# Reading side-chain swaps in an antibody against a DUF7417 protein

The target is a DUF7417 domain-containing protein: MTDYDAIGMAEGFVDCPDEETYYKAWQHLIDTGMCWKLQGFFGRAATSMIESGVCTAAKEEKEPLKR

The starting antibody Fv, with VH and VL each numbered sequentially: VH: QVQLVQSGAEVKKPGSSVKVSCKASGGRISGFQVGWVRQAPGQGLEWVGSVYPLPRMINYARKFQGRVTITADKSSNIAYMELTSLRFEDTAVYYCARITRYSAYVEDYNGGGSMDVWGQGTTVTVSS VL: QSALTQPPSASGSPGQSVTISCTGTYNDDVNIDSISWYQQHAGKVPKLMIFEVSIRPSGVPDRFSGSKSGNTASLTVSGLQAEDEADYYCSSLNDDNDIWVFGGGTKLTVL

The two are predicted to dock like this:
Amino acid sequence: MTDYDAIGMAEGFVDCPDEETYYKAWQHLIDTGMCWKLQGFFGRAATSMIESGVCTAAKEEKEPLKR
Amino acid sequence: QVQLVQSGAEVKKPGSSVKVSCKASGGRISGFQVGWVRQAPGQGLEWVGSVYPLPRMINYARKFQGRVTITADKSSNIAYMELTSLRFEDTAVYYCARITRYSAYVEDYNGGGSMDVWGQGTTVTVSS
Amino acid sequence: QSALTQPPSASGSPGQSVTISCTGTYNDDVNIDSISWYQQHAGKVPKLMIFEVSIRPSGVPDRFSGSKSGNTASLTVSGLQAEDEADYYCSSLNDDNDIWVFGGGTKLTVL
């Protein structure tokens, strides 16, 4: 899954074929740290995904991601 | 293509409640935000609130805080807006809309949102 | 009163250009950098015409354009046609608090 596809699904712009693909898009943004580089909505949504258990926090950060 | 189909017109007495439904087809409601916007007769558009069903995030306009409850049911693919303690001023057409949130990752985007798919509207009349 | 101010009306003759303004106040709820524009014909549902200040959705004619300068967003309708007669609303979403604001609307008349 590319960064572009994951962002498009998270934005609601790209329609997801199923719920599993939608979770994978968000998990991709979490694992890459992209969700913390975007507007605050994406960070808040990612936090809620992790807290609810549908996604997991990134296991290892290669570099600090803050914005 | 995503389509939003709303429940039928309602006539309510002051002090009662109304619950409007918004069923999505051609897409999963869990994959986008749903906004609720009303329009009183002869007046402009007014935001009521929104829901992001997954991961359940809900926002209400300050004017409606305490009287509105917005929910979504992923299994039925239906979003709901319930407005309580109805007043004559709540007479309006109530729309649901799909919200898209734009990221600054795309060069031309400034990071806002838009309502790009609208339901047909539900007329709610509050009358004695 | 809306935190986004629009003129209540605008008019032009067929073939002319008309610009509708949308001015934000310095208000925590408004984000002028991310304005959308909606067209609403009488008795119809709103239709998204412009998002992110200047981007047209697929299917919107290129005679509709958006811009901003300072604290004012503008919708320009060039080559005005009879079917452009409608109400036009600007709107913003503030990403910090997820609050939406709509302008009061502008009735565009084609003379």
């Amino acid at each position: 899954m590319t960064d572009y596809d994951a962002i498009g699904m998270a934005e609601g712009f790209v329609d997801c074929p199923d719920e599993e693909t939608y979770y994978k898009a968000w998990q991709h943004l979490i694992d890459t740290g992209m969700c913390w580089k975007l507007q605050g909505f994406f960070g808040r949504a990612a936090t809620s995904m992790i807290e609810s258990g549908v996604c997991t926090a990134a296991k290892e950060e290669k570099e600090p991601l803050k914005r | 293509q995503v389509q939003l189909v709303q429940s039928g017109a309602e006539v309510k007495k002051p002090g009662s409640s109304v619950k409007v439904s918004c069923k999505a087809s051609g897409g999963r409601i869990s994959g986008f935000q749903v906004g609720w916007v009303r329009q009183a007769p002869g007046q402009g558009l007014e935001w009521v609130g929104s829901v992001y069903p997954l991961p359940r995030m809900i926002n209400y306009a300050r004017k409606f805080q305490g009287r509105v409850t917005i929910t979504a049911d992923k299994s039925s693919n239906i979003a709901y807006m319930e407005l309580t303690s109805l007043r004559f001023e709540d007479t309006a057409v109530y729309y649901c809309a799909r919200i898209t949130r734009y990221s600054a990752y795309v060069e031309d985007y400034n990071g806002g949102g838009s309502m790009d798919v609208w339901g047909q509207g539900t007329t709610v009349t509050v009358s004695s | 009163q809306s935190a986004l101010t629009q003129p209540p009306s605008a008019s032009g003759s067929p073939g002319q250009s008309v610009t509708i303004s949308c001015t934000g106040t310095y208000n925590d709820d408004v984000n002028i950098d991310s304005i959308s524009w909606y067209q609403q014909h009488a008795g119809k549902v709103p239709k998204l015409m412009i998002f992110e200040v200047s981007i047209r959705p697929s299917g919107v004619p290129d005679r509709f354009s958006g811009s901003k300068s300072g604290n004012t967003a503008s919708l320009t309708v060039s080559g005005l046609q009879a079917e452009d007669e409608a109400d036009y609303y600007c709107s913003s979403l503030n990403d910090d608090n997820d609050i939406w604001v709509f302008g009061g609307g502008t009735k565009l008349t084609v003379l």

All structures here, and all verdicts on whether a swap strengthens, weakens or maintains binding, are computed rather than measured.

## Candidate 1

Is the binder predicted to attach better after VH G26I/G27N? No, about as before. Both CDR-H1 glycines only graze target D15, and their larger replacements find no lasting contact. The starting design remains the running best.

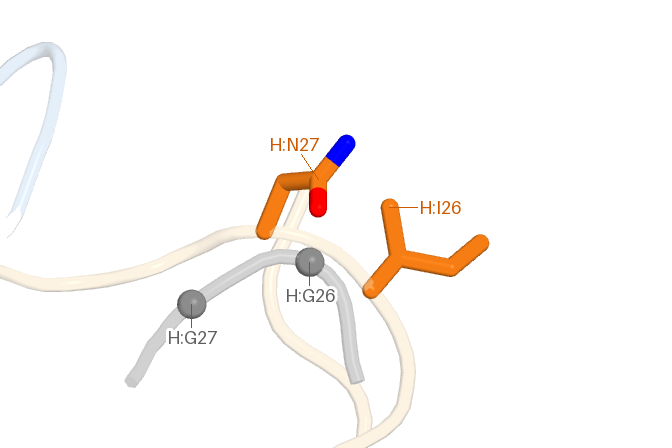
VH G26I/G27N, with the old binder laid onto the new pose, old side chains gray and new ones orange; target residues, blue elsewhere, are too distant to draw. Dashes in these pictures mark polar contacts in a single prediction; some don't hold up in repeat predictions, and the text doesn't count them.

## Candidate 2

Should we expect VH L54I/T100V to keep, gain or lose binding? It is likely to gain, and becomes the running best. In CDR-H2, I54 keeps the backbone hydrogen bond to target Y22 and the packing against Y22 and Y23, while trading target E19 for the nonpolar M49. In CDR-H3, V100 still rests on target F13 and adds E11.

Elsewhere, VH K74 gains a hydrogen bond to target Y23 and VH R98 a salt bridge to target D15, while VH R28 loses its bond to target P17. Better hydrophobic matching may explain the gain, though neither swap is tested alone.

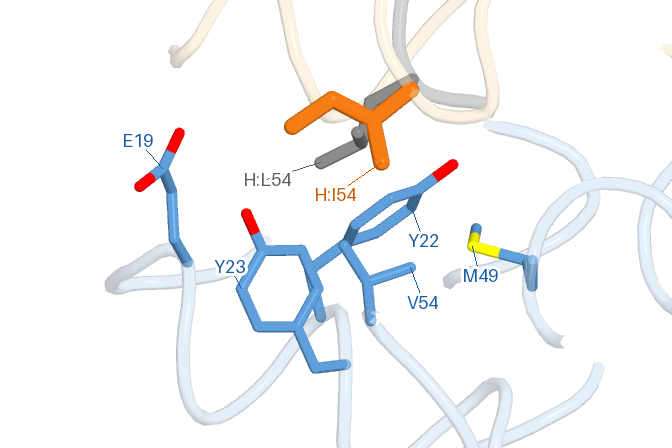
VH L54I beside target E19, Y22, Y23 and M49.

## Candidate 3

Does VH G31R/S103R make this a weaker binder in the prediction? Yes, weaker, so the running best stands. VH G31 lies lightly against target M9, G12 and Y22, while VH S103 hydrogen-bonds to target E11 and nestles against L38 and F42. The variant cannot be placed reliably, but arginine may be too bulky for either spot.

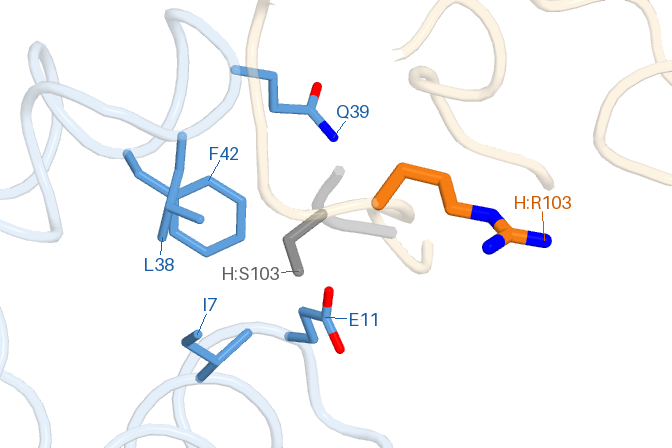
VH S103R with target I7, E11, L38, Q39 and F42.

## Candidate 4

Does the modelled binder bind better with VH Y52E/R101N? No, worse, and both swaps are dropped. VH Y52 hydrogen-bonds to target Y22 and W26 and packs against W26 and F41. VH R101 also leans on target F41 and pairs backbones with E11. The new contacts are uncertain, but shorter polar side chains would plausibly cover these aromatic rings less well.

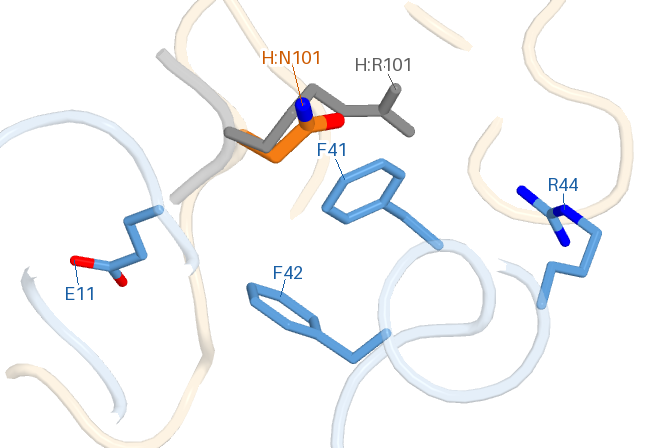
VH R101N with target E11, F41, F42 and R44.

## Candidate 5

After VH G31S/Y105W, is the binder expected to attach more firmly? No, much as before, so neither swap is kept. VH S31 gains packing against target C16 and Y22. VH W105 holds target I7 and M34 but gives up Y4, and VH Q33 leaves target F41. The gains and losses may cancel.

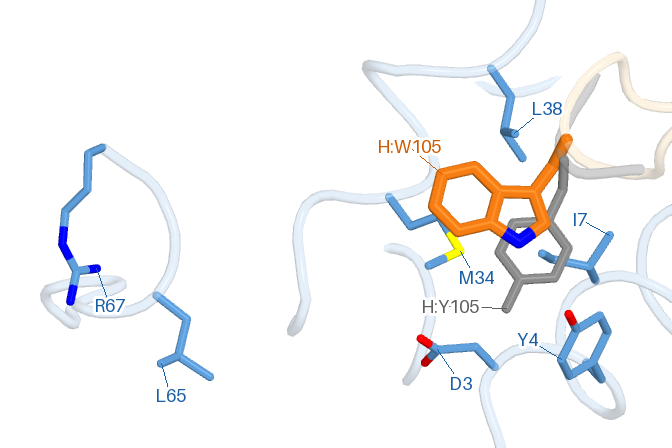
VH Y105W near target Y4, I7, M34 and L38.

## Candidate 6

Is VH Y52F/E107Q predicted to keep, gain or lose binding? It is likely to keep it, leaving the running best unchanged. Without the hydroxyl, VH F52 loses the hydrogen bonds to target Y22 and W26 but packs against both, along with F41 and A45. VH position 107 makes no steady contact either way, and VH V106 picks up target Y4. Packing at VH 52 thus appears able to stand in for hydrogen bonding.

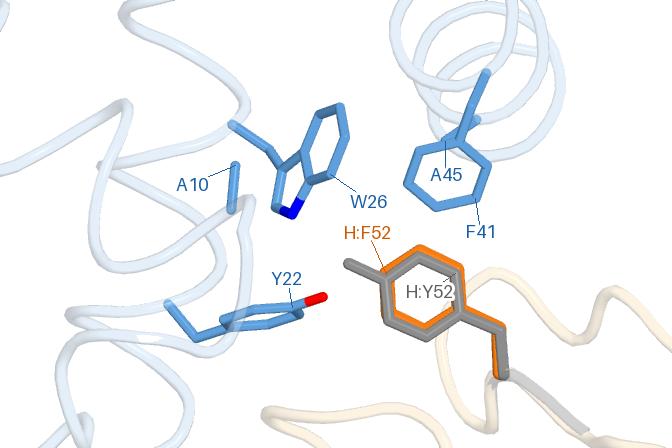
VH Y52F among target A10, Y22, W26, F41 and A45.

## Candidate 7

Does VH P55R/Y109V weaken predicted binding? Yes, greatly, and the pair is discarded. VH P55 sits against the target helix bearing A45, S48 and M49, with a backbone hydrogen bond to S48, whereas VH Y109 only brushes target E11 and F13. No dependable structure emerges. Replacing the compact proline with a long, charged side chain is the likelier cause, though it is not isolated.

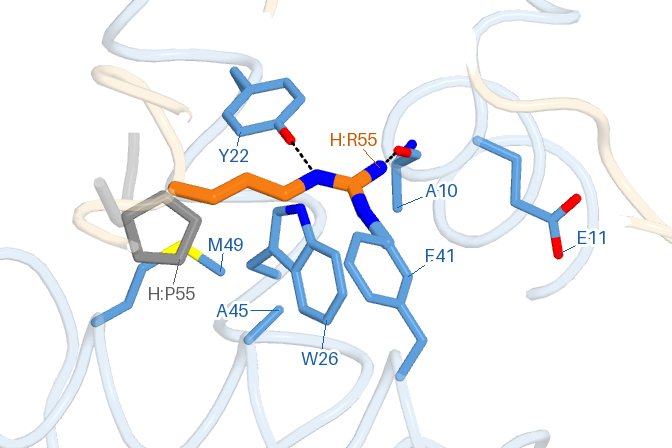
VH P55R with target Y22, W26, F41, A45 and M49.

## Candidate 8

Is binding computed to be better with VH P55F/R101K? No, far worse, and the running best stays. The swaps disturb both the proline against target A45, S48 and M49 and the arginine against target F41, and the resulting arrangement is unresolved. Keeping VH 55 nonpolar and VH 101 positive is not enough, which suggests that shape matters at one or both.

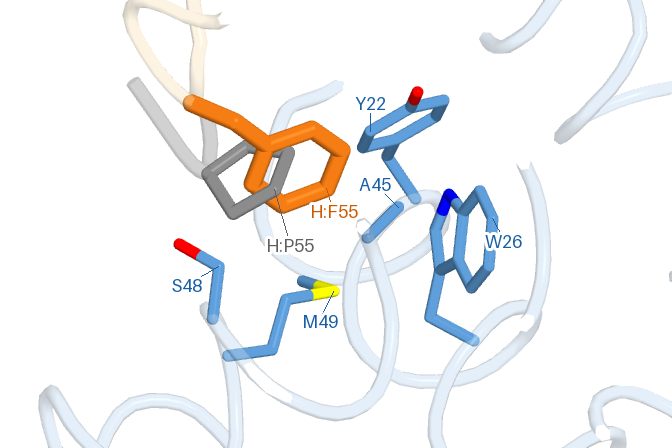
VH P55F with target Y22, W26, A45, S48 and M49.

## Candidate 9

Would VH R101Y with VL D96Y help the modelled binder attach? No, it attaches less well, so neither is adopted. VH R101 lies near the like charge of target R44, which VL D96 touches only faintly. Removing that repulsion might seem helpful, but the pair also removes a nearby negative charge. Without a trustworthy placement, the cause stays open.

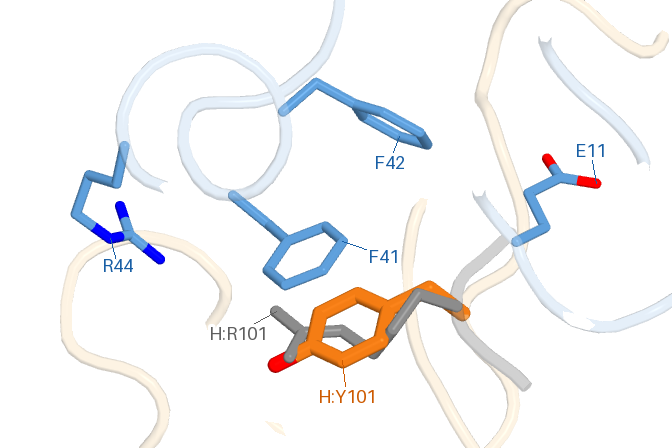
VH R101Y with target E11, F41, F42 and R44.

## Candidate 10

Is VH M57L/A104E expected to keep, gain or lose binding? It is likely to lose, and is set aside. VH L57 retains target F41 and A45 but lacks methionine's contact with target R44. VH E104 merely skims target L38 and Q39, losing alanine's backbone hydrogen bond to Q39. A new backbone bond from VH Y102 to target Q39 apparently does not compensate.

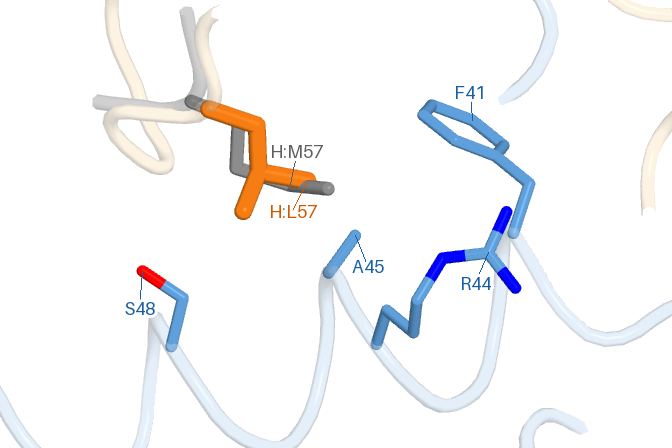
VH M57L beside target F41, R44, A45 and S48.

## Candidate 11

Does VH I54L with VL D98P give a weaker predicted binder? Yes, weaker, so VH I54 and VL D98 stay. The isoleucine packs against target Y22, Y23 and M49, and the aspartate forms a salt bridge with target R44. The variant's contacts are unclear, but proline cannot make that bridge and may also reshape CDR-L3.

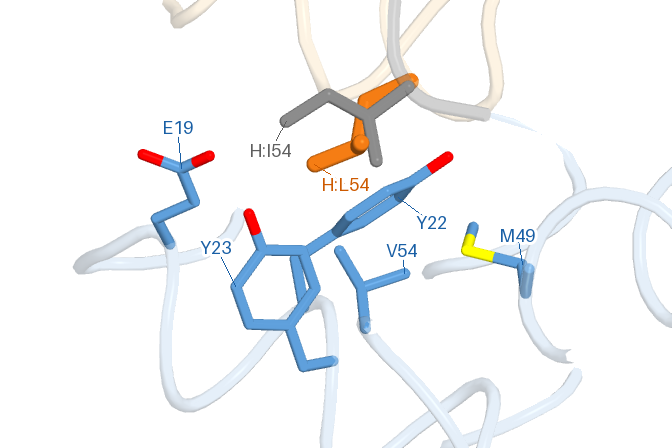
VH I54L with target E19, Y22, Y23 and M49.

## Candidate 12

Should the binder bind better with VH R101P/S103D/Y105N and VL D98N? No, it is predicted to be far worse, and nothing is carried forward. With no reliable new structure, the old contacts offer the only clues. VH D103 puts an acid where serine bonds to target E11, VH N105 removes the ring lying on target Y4, I7 and M34, and VL N98 lacks the charge that pairs with target R44. Proline could also distort the VH 101 backbone, which bonds to target E11.

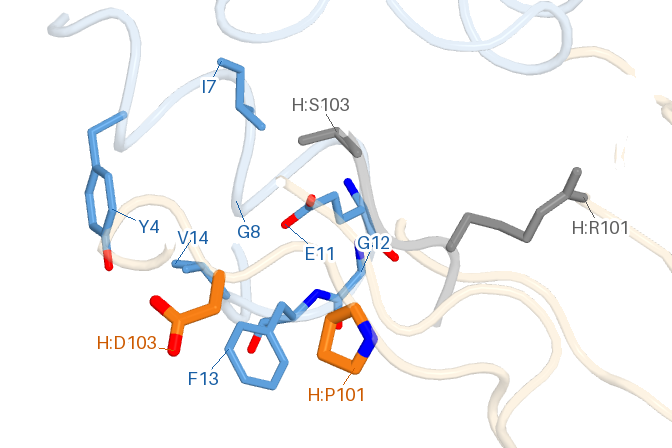
VH R101P/S103D, with the variant laid onto the earlier design's pose, near target Y4, I7, E11 and F13.

## Candidate 13

After VH Y102H/S103T, is the binder predicted to attach better? Yes, and this becomes the running best. VH T103 keeps a hydrogen bond to target E11 and packing against L38 and F42, and now reaches I7. VH H102, like the tyrosine, makes only glancing contact.

VH R101 shifts its backbone bond from target E11 to Q39, and VH G31 pairs backbones with target G12, while the links from VH K74 to target Y23 and VH R98 to target D15 disappear. Threonine may help by adding a methyl group while keeping the hydroxyl, but the result belongs to the pair.

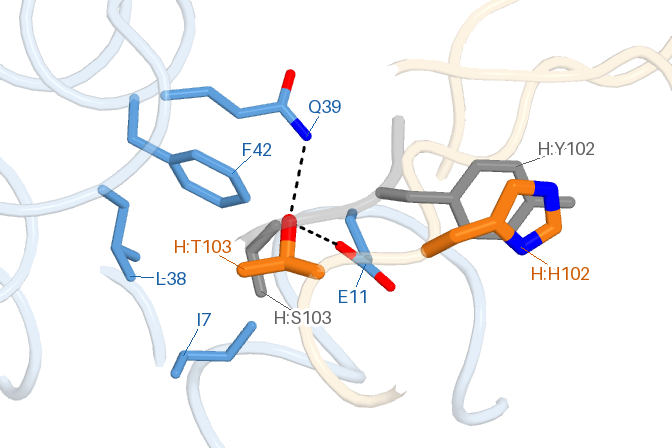
VH Y102H/S103T with target I7, E11, L38, Q39 and F42.

## Candidate 14

Will VH P55I/R101K keep, gain or lose computed binding? It is likely to lose a great deal, so the running best holds. VH I55 touches target A45 and M49 but loses both packing and the backbone bond at S48. VH K101 still reaches target F41 and Q39, though without the backbone bond to Q39.

Bonds from VH I54 to target Y22 and VH G31 to target G12 also vanish. Proline may hold CDR-H2 in a shape that serves its neighbor too, although the lysine could share the blame.

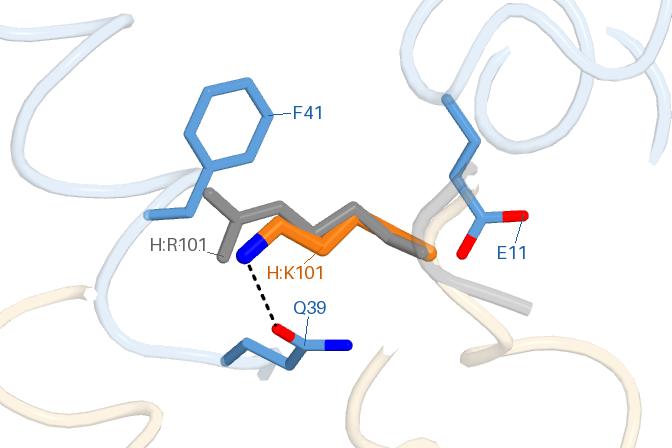
VH R101K beside target E11, Q39 and F41.

## Candidate 15

Does predicted binding improve with VH Y52L/Y105D/V106I/G111S? Yes, and all four swaps enter the running best. VH L52 keeps only the packing on target F41, giving up tyrosine's hydrogen bonds. VH I106 gains contact with target K37, VH D105 grazes target I7 and L38, and VH S111 loses glycine's backbone bond to target Q39.

Meanwhile, VH I54 reaches target E11's more distant fellow acid, E19, and VH R101 gains a backbone bond to target E11 and no longer lies close to R44. Reduced charge repulsion may contribute, but the contacts do not single out a responsible swap.

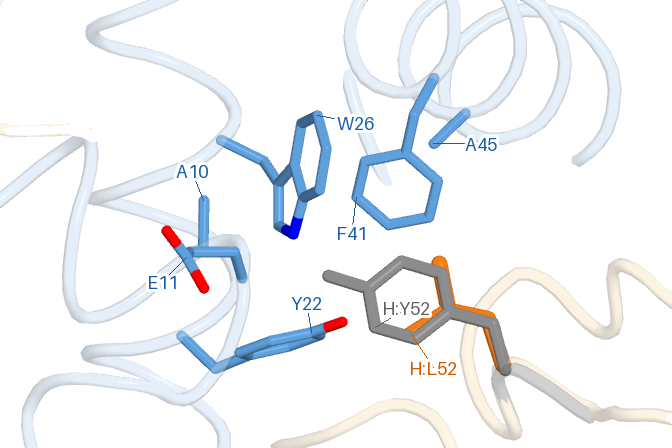
VH Y52L among target A10, Y22, W26, F41 and A45.

## Candidate 16

Does the modelled binder hold the target better with VH L52K/V100S? No, worse, and the pair is dropped. VH K52 keeps target F41 and adds hydrogen bonds to Y22 and the A10 backbone. VH S100 loses valine's firm contact with target F13, and VH I54 leaves target E19. The new bonds probably cannot repay the lost packing or the cost of placing a charge among aromatic rings.

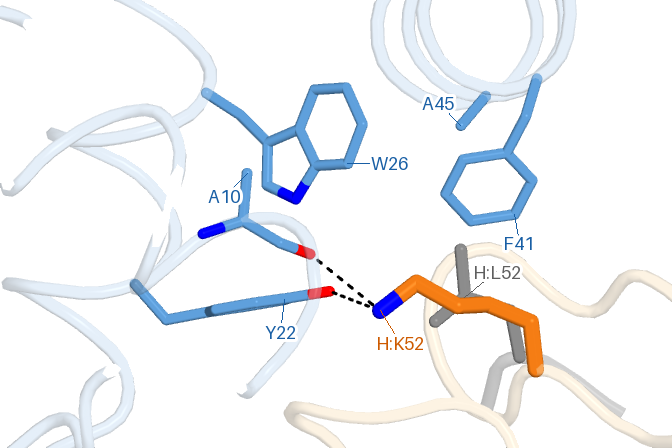
VH L52K among target A10, Y22, W26, F41 and A45.

## Candidate 17

Is attachment expected to improve after VH L52Y/R101Y/Y109R with VL D95E? No, it is far poorer, and the running best is retained. VH Y52 recovers its earlier hydrogen bonds, and VH 109 has no steady contact either way. However, VH Y101 loses arginine's hold on target Q39, as the VH G112 backbone also lets go of it. VL E95 loses the bonds to the target G40 and F41 backbone and the salt bridge with R44. This polar network seems to depend on side-chain geometry as well as charge.

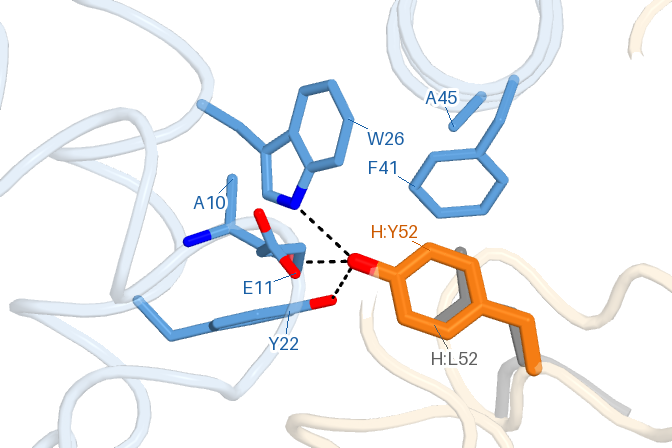
VH L52Y among target A10, Y22, W26, F41 and A45.

## Candidate 18

Is VH D105Y/S111T predicted to keep, gain or lose binding? It is likely to keep it, and the running best does not change. VH Y105 finds no steady partner, and VH T111 touches target Q39 as lightly as serine does. Although VH P55 regains a backbone bond to target S48, both swapped positions appear peripheral here.

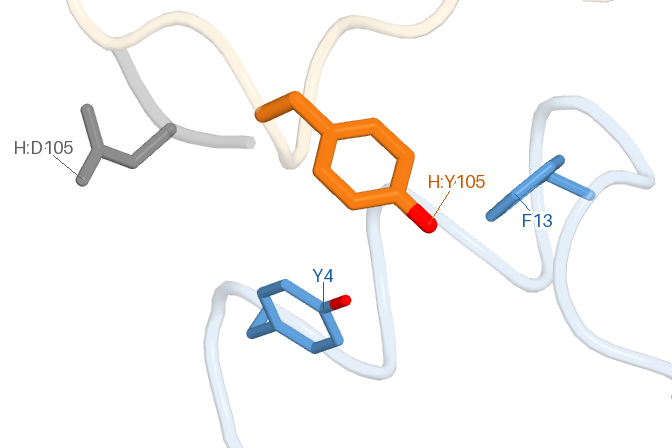
VH D105Y, with the old binder laid onto the new pose, near target Y4 and F13.

## What the predictions favor

Candidate 15 is the overall best, with a confidently modelled interface and far better predicted binding than the start. It carries VH Y52L/L54I/T100V/Y102H/S103T/Y105D/V106I/G111S and an unchanged VL.

Its sequence is: VH: QVQLVQSGAEVKKPGSSVKVSCKASGGRISGFQVGWVRQAPGQGLEWVGSVLPIPRMINYARKFQGRVTITADKSSNIAYMELTSLRFEDTAVYYCARIVRHTADIEDYNSGGSMDVWGQGTTVTVSS VL: QSALTQPPSASGSPGQSVTISCTGTYNDDVNIDSISWYQQHAGKVPKLMIFEVSIRPSGVPDRFSGSKSGNTASLTVSGLQAEDEADYYCSSLNDDNDIWVFGGGTKLTVL

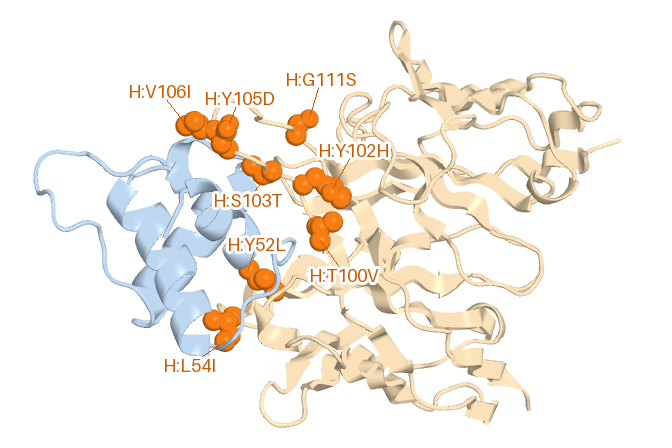
The whole final complex, with the target pale blue, the binder pale orange and side chains that differ from the start as orange spheres.

Because every candidate combines swaps, preferences at single positions are inferences. In VH CDR-H2, the predictions favor a nonpolar surface: L52 on target F41, I54 on target Y22, Y23 and M49, P55 on target A45, S48 and M49, and M57 on target F41, R44 and A45. In VH CDR-H3, they favor nonpolar V100 on target F13, R101 spanning target E11, Q39 and F41, a small hydroxyl-bearing T103 beside target I7 and E11, and I106 against target K37.

Charged residues complete the interface. VL D95 bonds to the target G40 and F41 backbone, VL D95 and D98 pair with target R44, and VH K74 pairs with target E19. VH 26, 27, 105, 107 and 111 appear more tolerant of change.

The predictions disfavor designs that replace VH P55, VH R101, VL D95 or VL D98, put a charge at VH 52 or 103, or make VH 100 polar. Overall, they favor close nonpolar packing alongside an intact polar network around target E11, Q39 and R44.